# Side-chain replacements in a nanobody against a TRAM domain protein

The target was a TRAM domain-containing protein from the PVC group.

Target sequence: MSAKLPRYKAGDVVSVTRAEDPKPKSGKARVWFVADDGFGGVVTGGTPPDIEIGASIQLEVAAVMQHGGYNFRVPKGKAQARK

Starting nanobody, numbered sequentially like the target: QVQLVESGGGPVEAGGSLRLSCAASGRTSGISAMAWFRQAPGKEREFLSVLIWKYDETSIADSVKGRFTMSRDPAKITVYLQMNGLKPEDTAVYYCAADSGKYYFFLGEVEMYDDWGQGTQVTVSS

Predicted complex (target, then binder):
Amino acid sequence: MSAKLPRYKAGDVVSVTRAEDPKPKSGKARVWFVADDGFGGVVTGGTPPDIEIGASIQLEVAAVMQHGGYNFRVPKGKAQARK
Amino acid sequence: QVQLVESGGGPVEAGGSLRLSCAASGRTSGISAMAWFRQAPGKEREFLSVLIWKYDETSIADSVKGRFTMSRDPAKITVYLQMNGLKPEDTAVYYCAADSGKYYFFLGEVEMYDDWGQGTQVTVSS
Repeated sequence: MSAKLPRYKAGDVVSVTRAEDPKPKSGKARVWFVADDGFGGVVTGGTPPDIEIGASIQLEVAAVMQHGGYNFRVPKGKAQARK
Repeated sequence: QVQLVESGGGPVEAGGSLRLSCAASGRTSGISAMAWFRQAPGKEREFLSVLIWKYDETSIADSVKGRFTMSRDPAKITVYLQMNGLKPEDTAVYYCAADSGKYYFFLGEVEMYDDWGQGTQVTVSS
């Protein structure tokens, strides 16, 4: 009966969308991705895919942050843009 | 753009309870999450709890789980922190924060909140 948010767990390969930087005044732009549950984060441990804002790609959830948000990684094999 | 005002702090004896309130005003229609943090003397600001407004879902820090509960009044943009079983180590300034982003990024992190209240002092005596 419980709705679980965030929806995904470490190891899940999920479709994510490139989002605008939520904190653009930090002085270093980061590449942010969001899943369909509204939670998002950054790629850790590697170069994030260089896709346009609003485009989609599959990434693996590397970790679920304790209070919401994801760390992502590029899954083994080919990542695919969806837009 | 969003003003947050905490209330309900004060002195309390160990074992006691307090209920903190945080009322939001101003451009509140964009608020997506509201959170409680605290800062004890000599320490960094510590995450306590977040409520995701759209889903009325809460997440609470392990250090206070079982003693603190976060809730909201959906008729007004107001959140509460019910604190039970208070201990001297709970002595701190308690802050309310709001996130107005479209998406939820790392809601346990101080830097994700642009709007903060002035804080309310909680002092727990033994």

All structures and binding effects described here were computed, not measured in a laboratory.

## Tyr104Val and Tyr113Arg

The first candidate combined Tyr104Val and Tyr113Arg in CDR3, which were predicted to hurt binding severely. In the starting design, the initial template, Tyr104 had formed backbone hydrogen bonds with target Gly38 and Gly40 and rested against Gly38 and Phe39. Binder Tyr113 had only grazed target Lys23. The candidate could not be placed reliably; perhaps valine was too small to substitute for the ring.

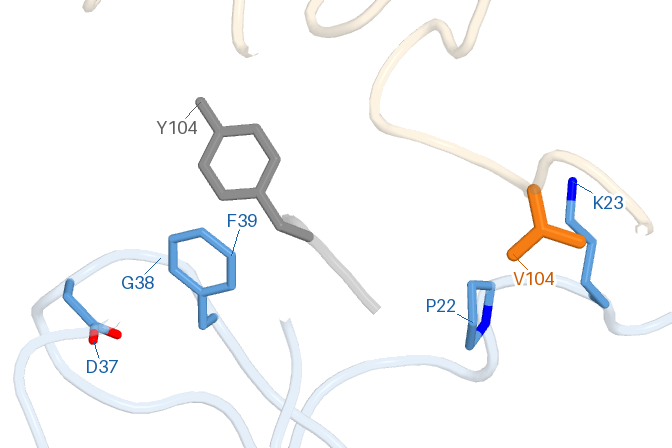
Tyr104Val overlaid on the template's pose near target Gly38 and Phe39, with the old side chain gray, the new orange and target residues blue. Here and below, any dashes link polar atoms that lie close in one sampled model; the description keeps to bonds found in a majority of the models.

## Ile52Met and Phe106Trp

With Ile52Met and Phe106Trp, predicted target engagement improved over the template. In CDR2, methionine kept isoleucine's contact with target Phe39. In CDR3, Phe106 had touched target Trp32, Gly41, Met65 and Gly69, with a backbone bond to Gly68. Tryptophan lay against Arg30, Trp32, Val42 and Met65 and hydrogen-bonded to the Tyr70 backbone.

Elsewhere, binder Glu111 gained salt bridges to target Lys28 and Arg30, while binder Tyr104 lost its packing against target Gly38. The larger indole, with an NH donor that phenylalanine lacks, may have suited this site, although neither replacement was tested alone. This candidate became the template.

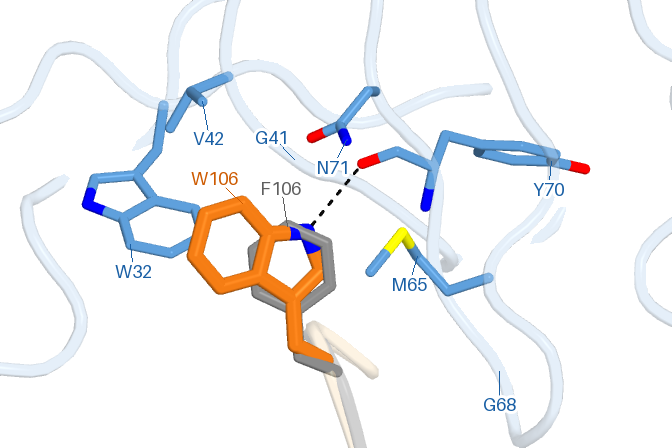
Phe106Trp among target Trp32, Val42, Met65 and Tyr70.

## Phe105Leu and Asp114Asn

Once Phe105Leu and Asp114Asn entered CDR3, the modelled interaction weakened greatly. Leucine preserved phenylalanine's contacts with target Pro22, Trp32 and Gly40, but neutral asparagine gave up aspartate's salt bridge to target Lys23. The bridge from binder Glu111 to target Lys28 also disappeared, making lost charge pairing a plausible cause.

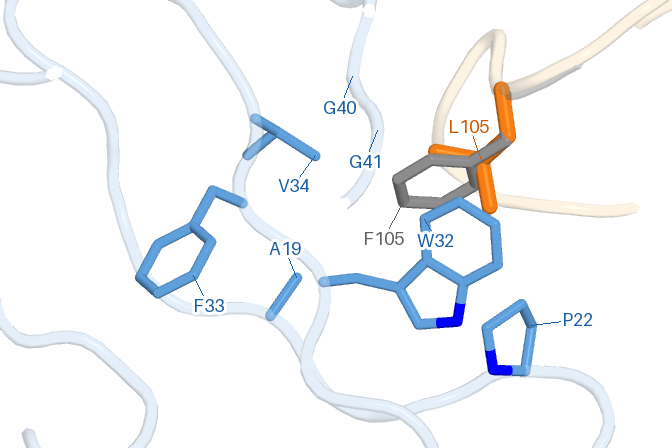
Phe105Leu beside target Pro22, Trp32 and Gly40.

## Tyr55Asn and Gly108Leu

The Tyr55Asn and Gly108Leu candidate was expected to bind far worse than the template. Tyr55 in CDR2 had leaned on target Leu5, and Gly108 in CDR3 had brushed target His67. No dependable pose emerged. Asparagine may have offered too little nonpolar surface, or leucine may have crowded the loop.

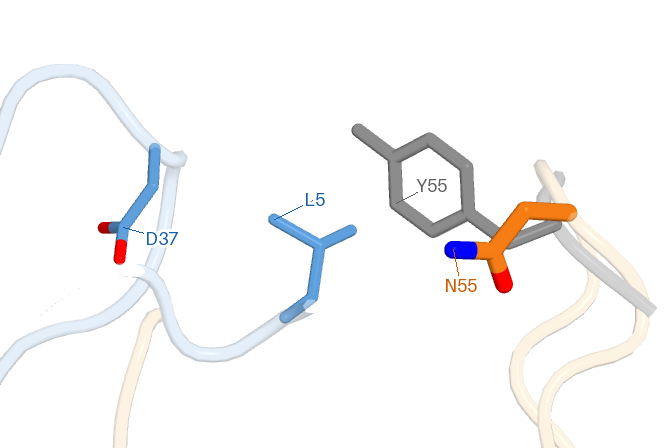
Tyr55Asn overlaid on the template's pose near target Leu5 and Asp37.

## Tyr104Asn and Glu111Arg

Swapping in Tyr104Asn and Glu111Arg gave a much weaker predicted binder, with no trustworthy placement. Arginine put a positive charge where glutamate had paired with target Lys28 and Arg30, inviting repulsion. Asparagine removed the ring that had covered target Phe39. Either change could have been responsible.

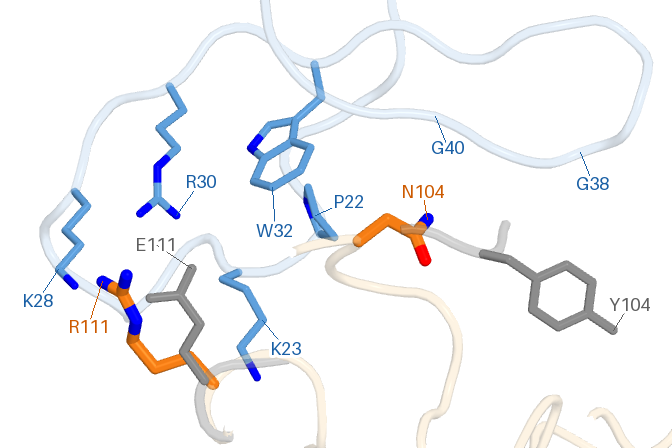
Tyr104Asn and Glu111Arg overlaid on the template's pose near target Lys28, Arg30, Gly38 and Gly40.

## Tyr104Ile and Glu111Met

Next came Tyr104Ile and Glu111Met, which were computed to harm binding greatly and left the pose uncertain. Methionine avoided like-charge repulsion but could not form salt bridges with target Lys28 and Arg30. Isoleucine, though hydrophobic, lacked tyrosine's flat face for target Phe39.

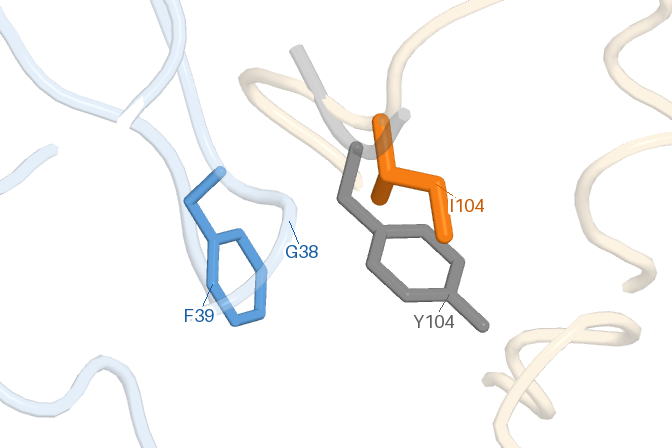
Tyr104Ile beside target Gly38 and Phe39.

## Trp106Met and Leu107Asn

Under Trp106Met and Leu107Asn, predicted engagement fell far below the template's, and no reliable complex resulted. Flexible methionine probably could not fill the indole's place against target Trp32, Val42 and Met65. Leu107 in CDR3 had bonded to target Gly68 through its backbone, a contact that says little about side-chain preference.

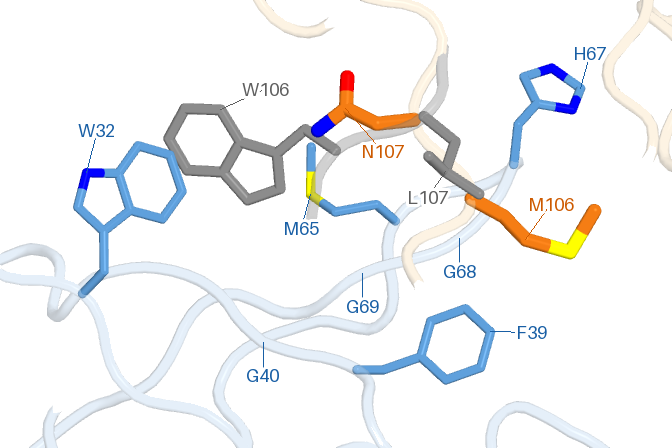
Trp106Met and Leu107Asn overlaid on the template's pose near target Trp32, Met65 and Gly68.

## Phe105Leu and Gly108Asn

When Phe105Leu and Gly108Asn were introduced, the computed interaction weakened sharply. Leucine again kept phenylalanine's partners, and asparagine pressed against target His67, which glycine had scarcely reached. However, binder Leu107 lost its backbone bond to target Gly68, and binder Trp106 lost contact with target Arg30. Replacing glycine may have strained the loop, but other contacts were gained, so the explanation remained unclear.

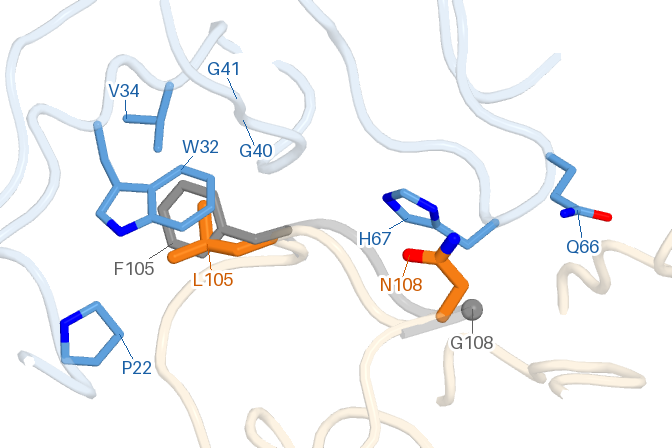
Phe105Leu and Gly108Asn with target Pro22, Trp32 and His67.

## Tyr104Trp and Phe105Tyr

The candidate bearing Tyr104Trp and Phe105Tyr was predicted to bind much worse, in no well-defined orientation. Both positions stayed aromatic but grew. Tryptophan may have disturbed the backbone pairing with target Gly38 and Gly40, or the added hydroxyl may have fitted poorly against target Pro22 and Trp32.

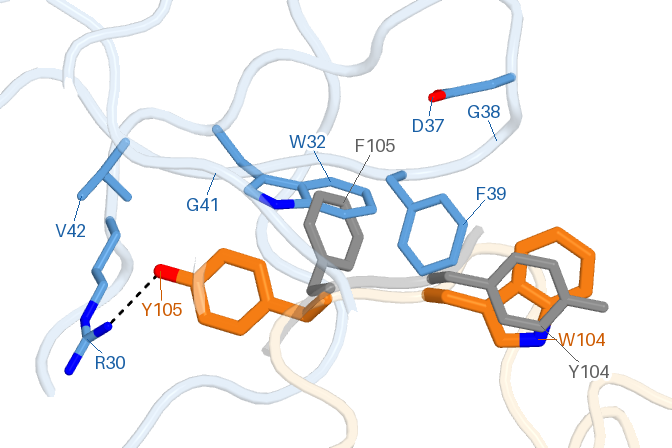
Tyr104Trp and Phe105Tyr near target Trp32, Gly38 and Phe39.

## Leu107Gln and Glu111Trp

Substituting Leu107Gln and Glu111Trp left a far weaker binder in the prediction, without a credible pose. Tryptophan removed the charge that had attracted target Lys28 and Arg30, a likely cost. Glutamine could in principle keep the backbone bond to target Gly68, so its share was uncertain.

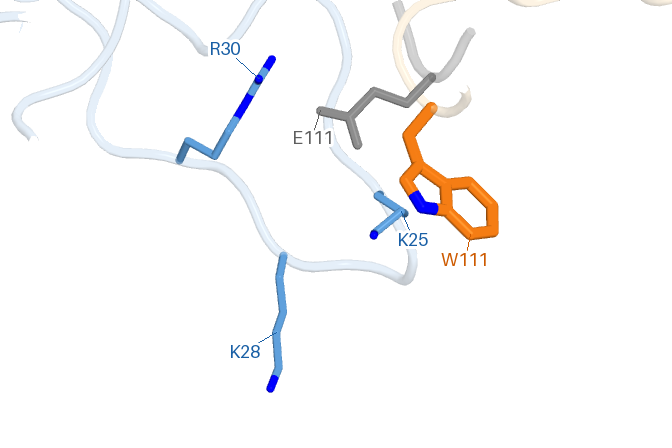
Glu111Trp near target Lys25, Lys28 and Arg30.

## Ser59Tyr and Phe105His

Another candidate paired Ser59Tyr with Phe105His, which hurt predicted binding badly and left the placement unresolved. In CDR2, Ser59 had touched and hydrogen-bonded to target His67, where tyrosine may have been too bulky. Histidine brought polarity to the largely nonpolar patch at target Pro22 and Trp32.

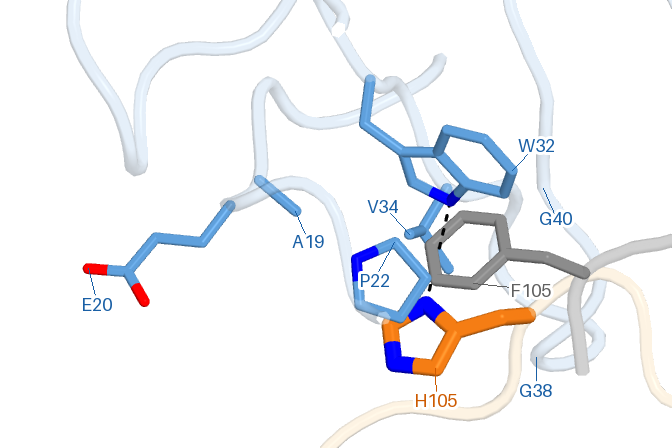
Phe105His among target Pro22, Trp32 and Val34.

## Phe105Gln and Leu107Gln

The effect of Phe105Gln and Leu107Gln was a large reduction in modelled engagement, with no convincing pose. Phenylalanine had nestled against target Pro22, Trp32 and Gly40, and leucine's backbone had bonded to target Gly68. Polar amides probably supported this hydrophobic stretch of CDR3 poorly.

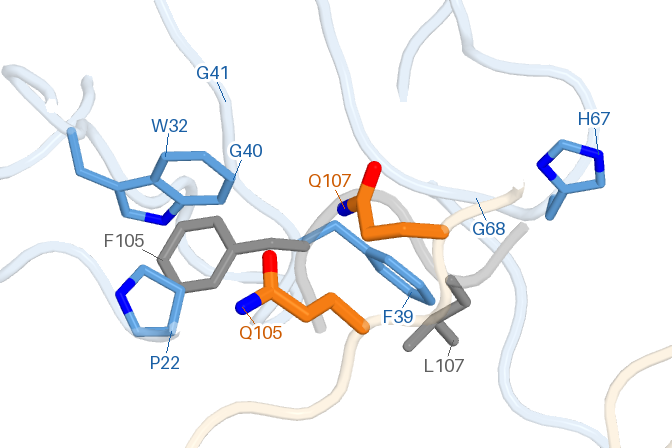
Phe105Gln and Leu107Gln near target Pro22, Trp32 and Gly68.

## Met52Ile and Trp106Gly

After Met52Ile and Trp106Gly were made, the predicted interaction weakened drastically and its geometry became unreliable. Isoleucine merely restored the starting residue, which had also contacted target Phe39. The likelier cause was glycine, which left no side chain to meet target Trp32, Val42 and Met65.

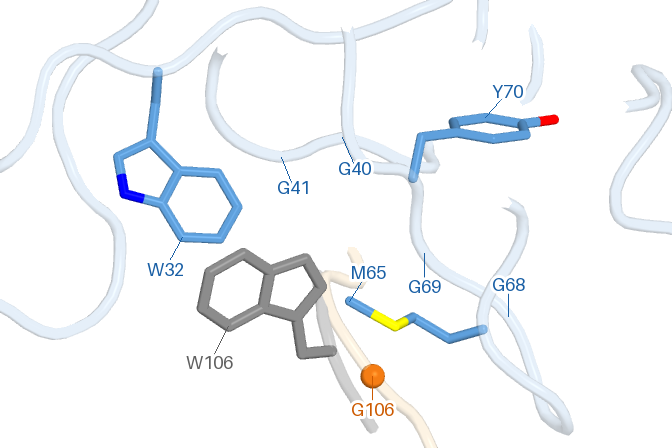
Trp106Gly with target Trp32, Met65 and Tyr70.

## Tyr103Phe and Tyr104His

The Tyr103Phe and Tyr104His candidate was computed to bind far worse and could not be positioned with confidence. Tyr103 in CDR3, which had lain against target Ala19, Val34 and Gly38, lost only its hydroxyl. Histidine offered target Phe39 a smaller, more polar ring, possibly the greater disturbance.

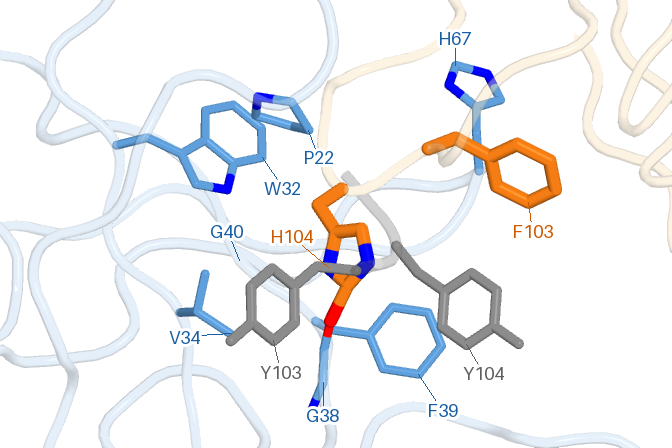
Tyr103Phe and Tyr104His near target Val34, Gly38 and Phe39.

## Leu107Phe and Asp114Glu

With Leu107Phe and Asp114Glu swapped in, the nanobody ended up a much weaker predicted binder, lacking a settled pose. Both replacements kept their chemical class but added size. Glutamate may have misaligned the salt bridge to target Lys23, or phenylalanine may have displaced the backbone from target Gly68.

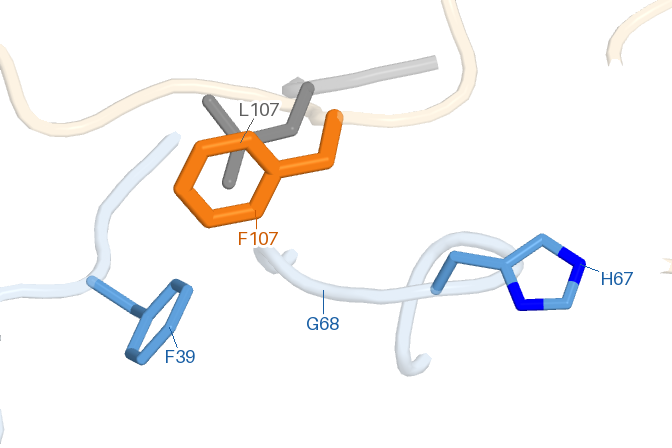
Leu107Phe beside target Phe39, His67 and Gly68.

## Ser59Leu and Phe105Leu

Then came Ser59Leu and Phe105Leu, which were predicted to help binding. Binder Leu59 gave up serine's hydrogen bond to target His67 but still touched that residue and also reached Pro6 and Phe39. Binder Leu105 retained target Pro22, Trp32 and Gly40. Among other shifts, the binder's framework Phe47 gained contact with target Gln66, and the backbone bond of binder Leu107 moved from target Gly68 to His67.

Phe105Leu had already appeared in two much poorer candidates, so wider hydrophobic coverage from position 59 was a plausible, though unisolated, explanation. Both replacements entered the template.

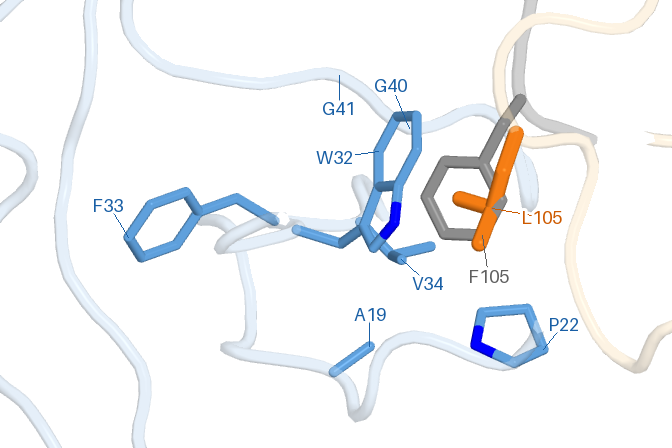
Phe105Leu among target Pro22, Trp32, Val34 and Gly40.

## Tyr55Phe and Leu107Tyr

With Tyr55Phe and Leu107Tyr, computed engagement dropped far below that of the new template, and no secure pose was found. Phenylalanine kept a ring for target Leu5 but lacked the hydroxyl. Tyrosine added bulk where leucine's backbone had bonded to target His67. These contacts did not reveal which change mattered.

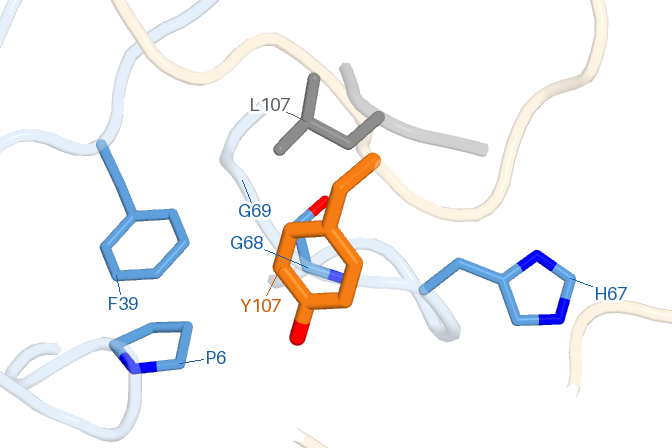
Leu107Tyr near target Pro6, Phe39 and His67.

## What the target wanted from a binder

The best design carried Ile52Met, Ser59Leu, Phe105Leu and Phe106Trp. It was predicted to bind far better than the starting nanobody, through a confidently modelled interface.

Final sequence: QVQLVESGGGPVEAGGSLRLSCAASGRTSGISAMAWFRQAPGKEREFLSVLMWKYDETLIADSVKGRFTMSRDPAKITVYLQMNGLKPEDTAVYYCAADSGKYYLWLGEVEMYDDWGQGTQVTVSS

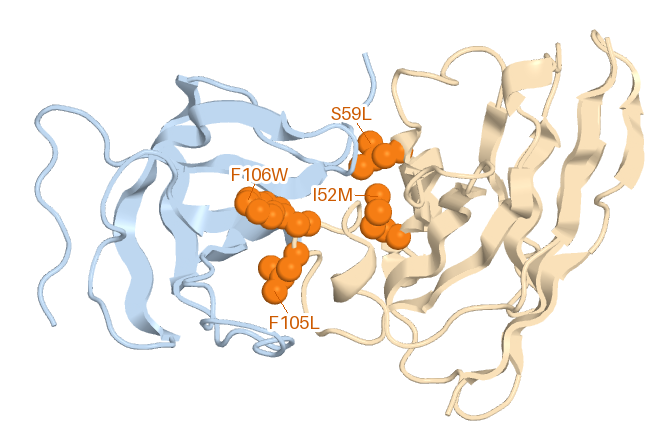
The final complex, with the target pale blue, the binder pale orange and side chains differing from the start as orange spheres.

Because replacements came in pairs, preferences at single positions remained inferences. The predictions favored a hydrophobic CDR3 core: Tyr103 against target Ala19 and Val34, Tyr104 paired with the target strand at Gly38 and Gly40, leucine or phenylalanine at 105 against target Pro22 and Trp32, and Trp106 against target Trp32, Val42 and Met65. In CDR2, they favored Met52, Tyr55 and Leu59 covering target Leu5, Pro6 and Phe39. Acidic side chains completed the interface, with binder Glu109 and Glu111 meeting target Arg30, and binder Asp114 meeting target Lys23.

The predictions disfavored candidates that replaced binder Tyr55, Tyr104, Leu107 or Gly108, made position 105 more polar, put methionine or glycine at 106, or altered Glu111 or Asp114, even when a replacement looked conservative.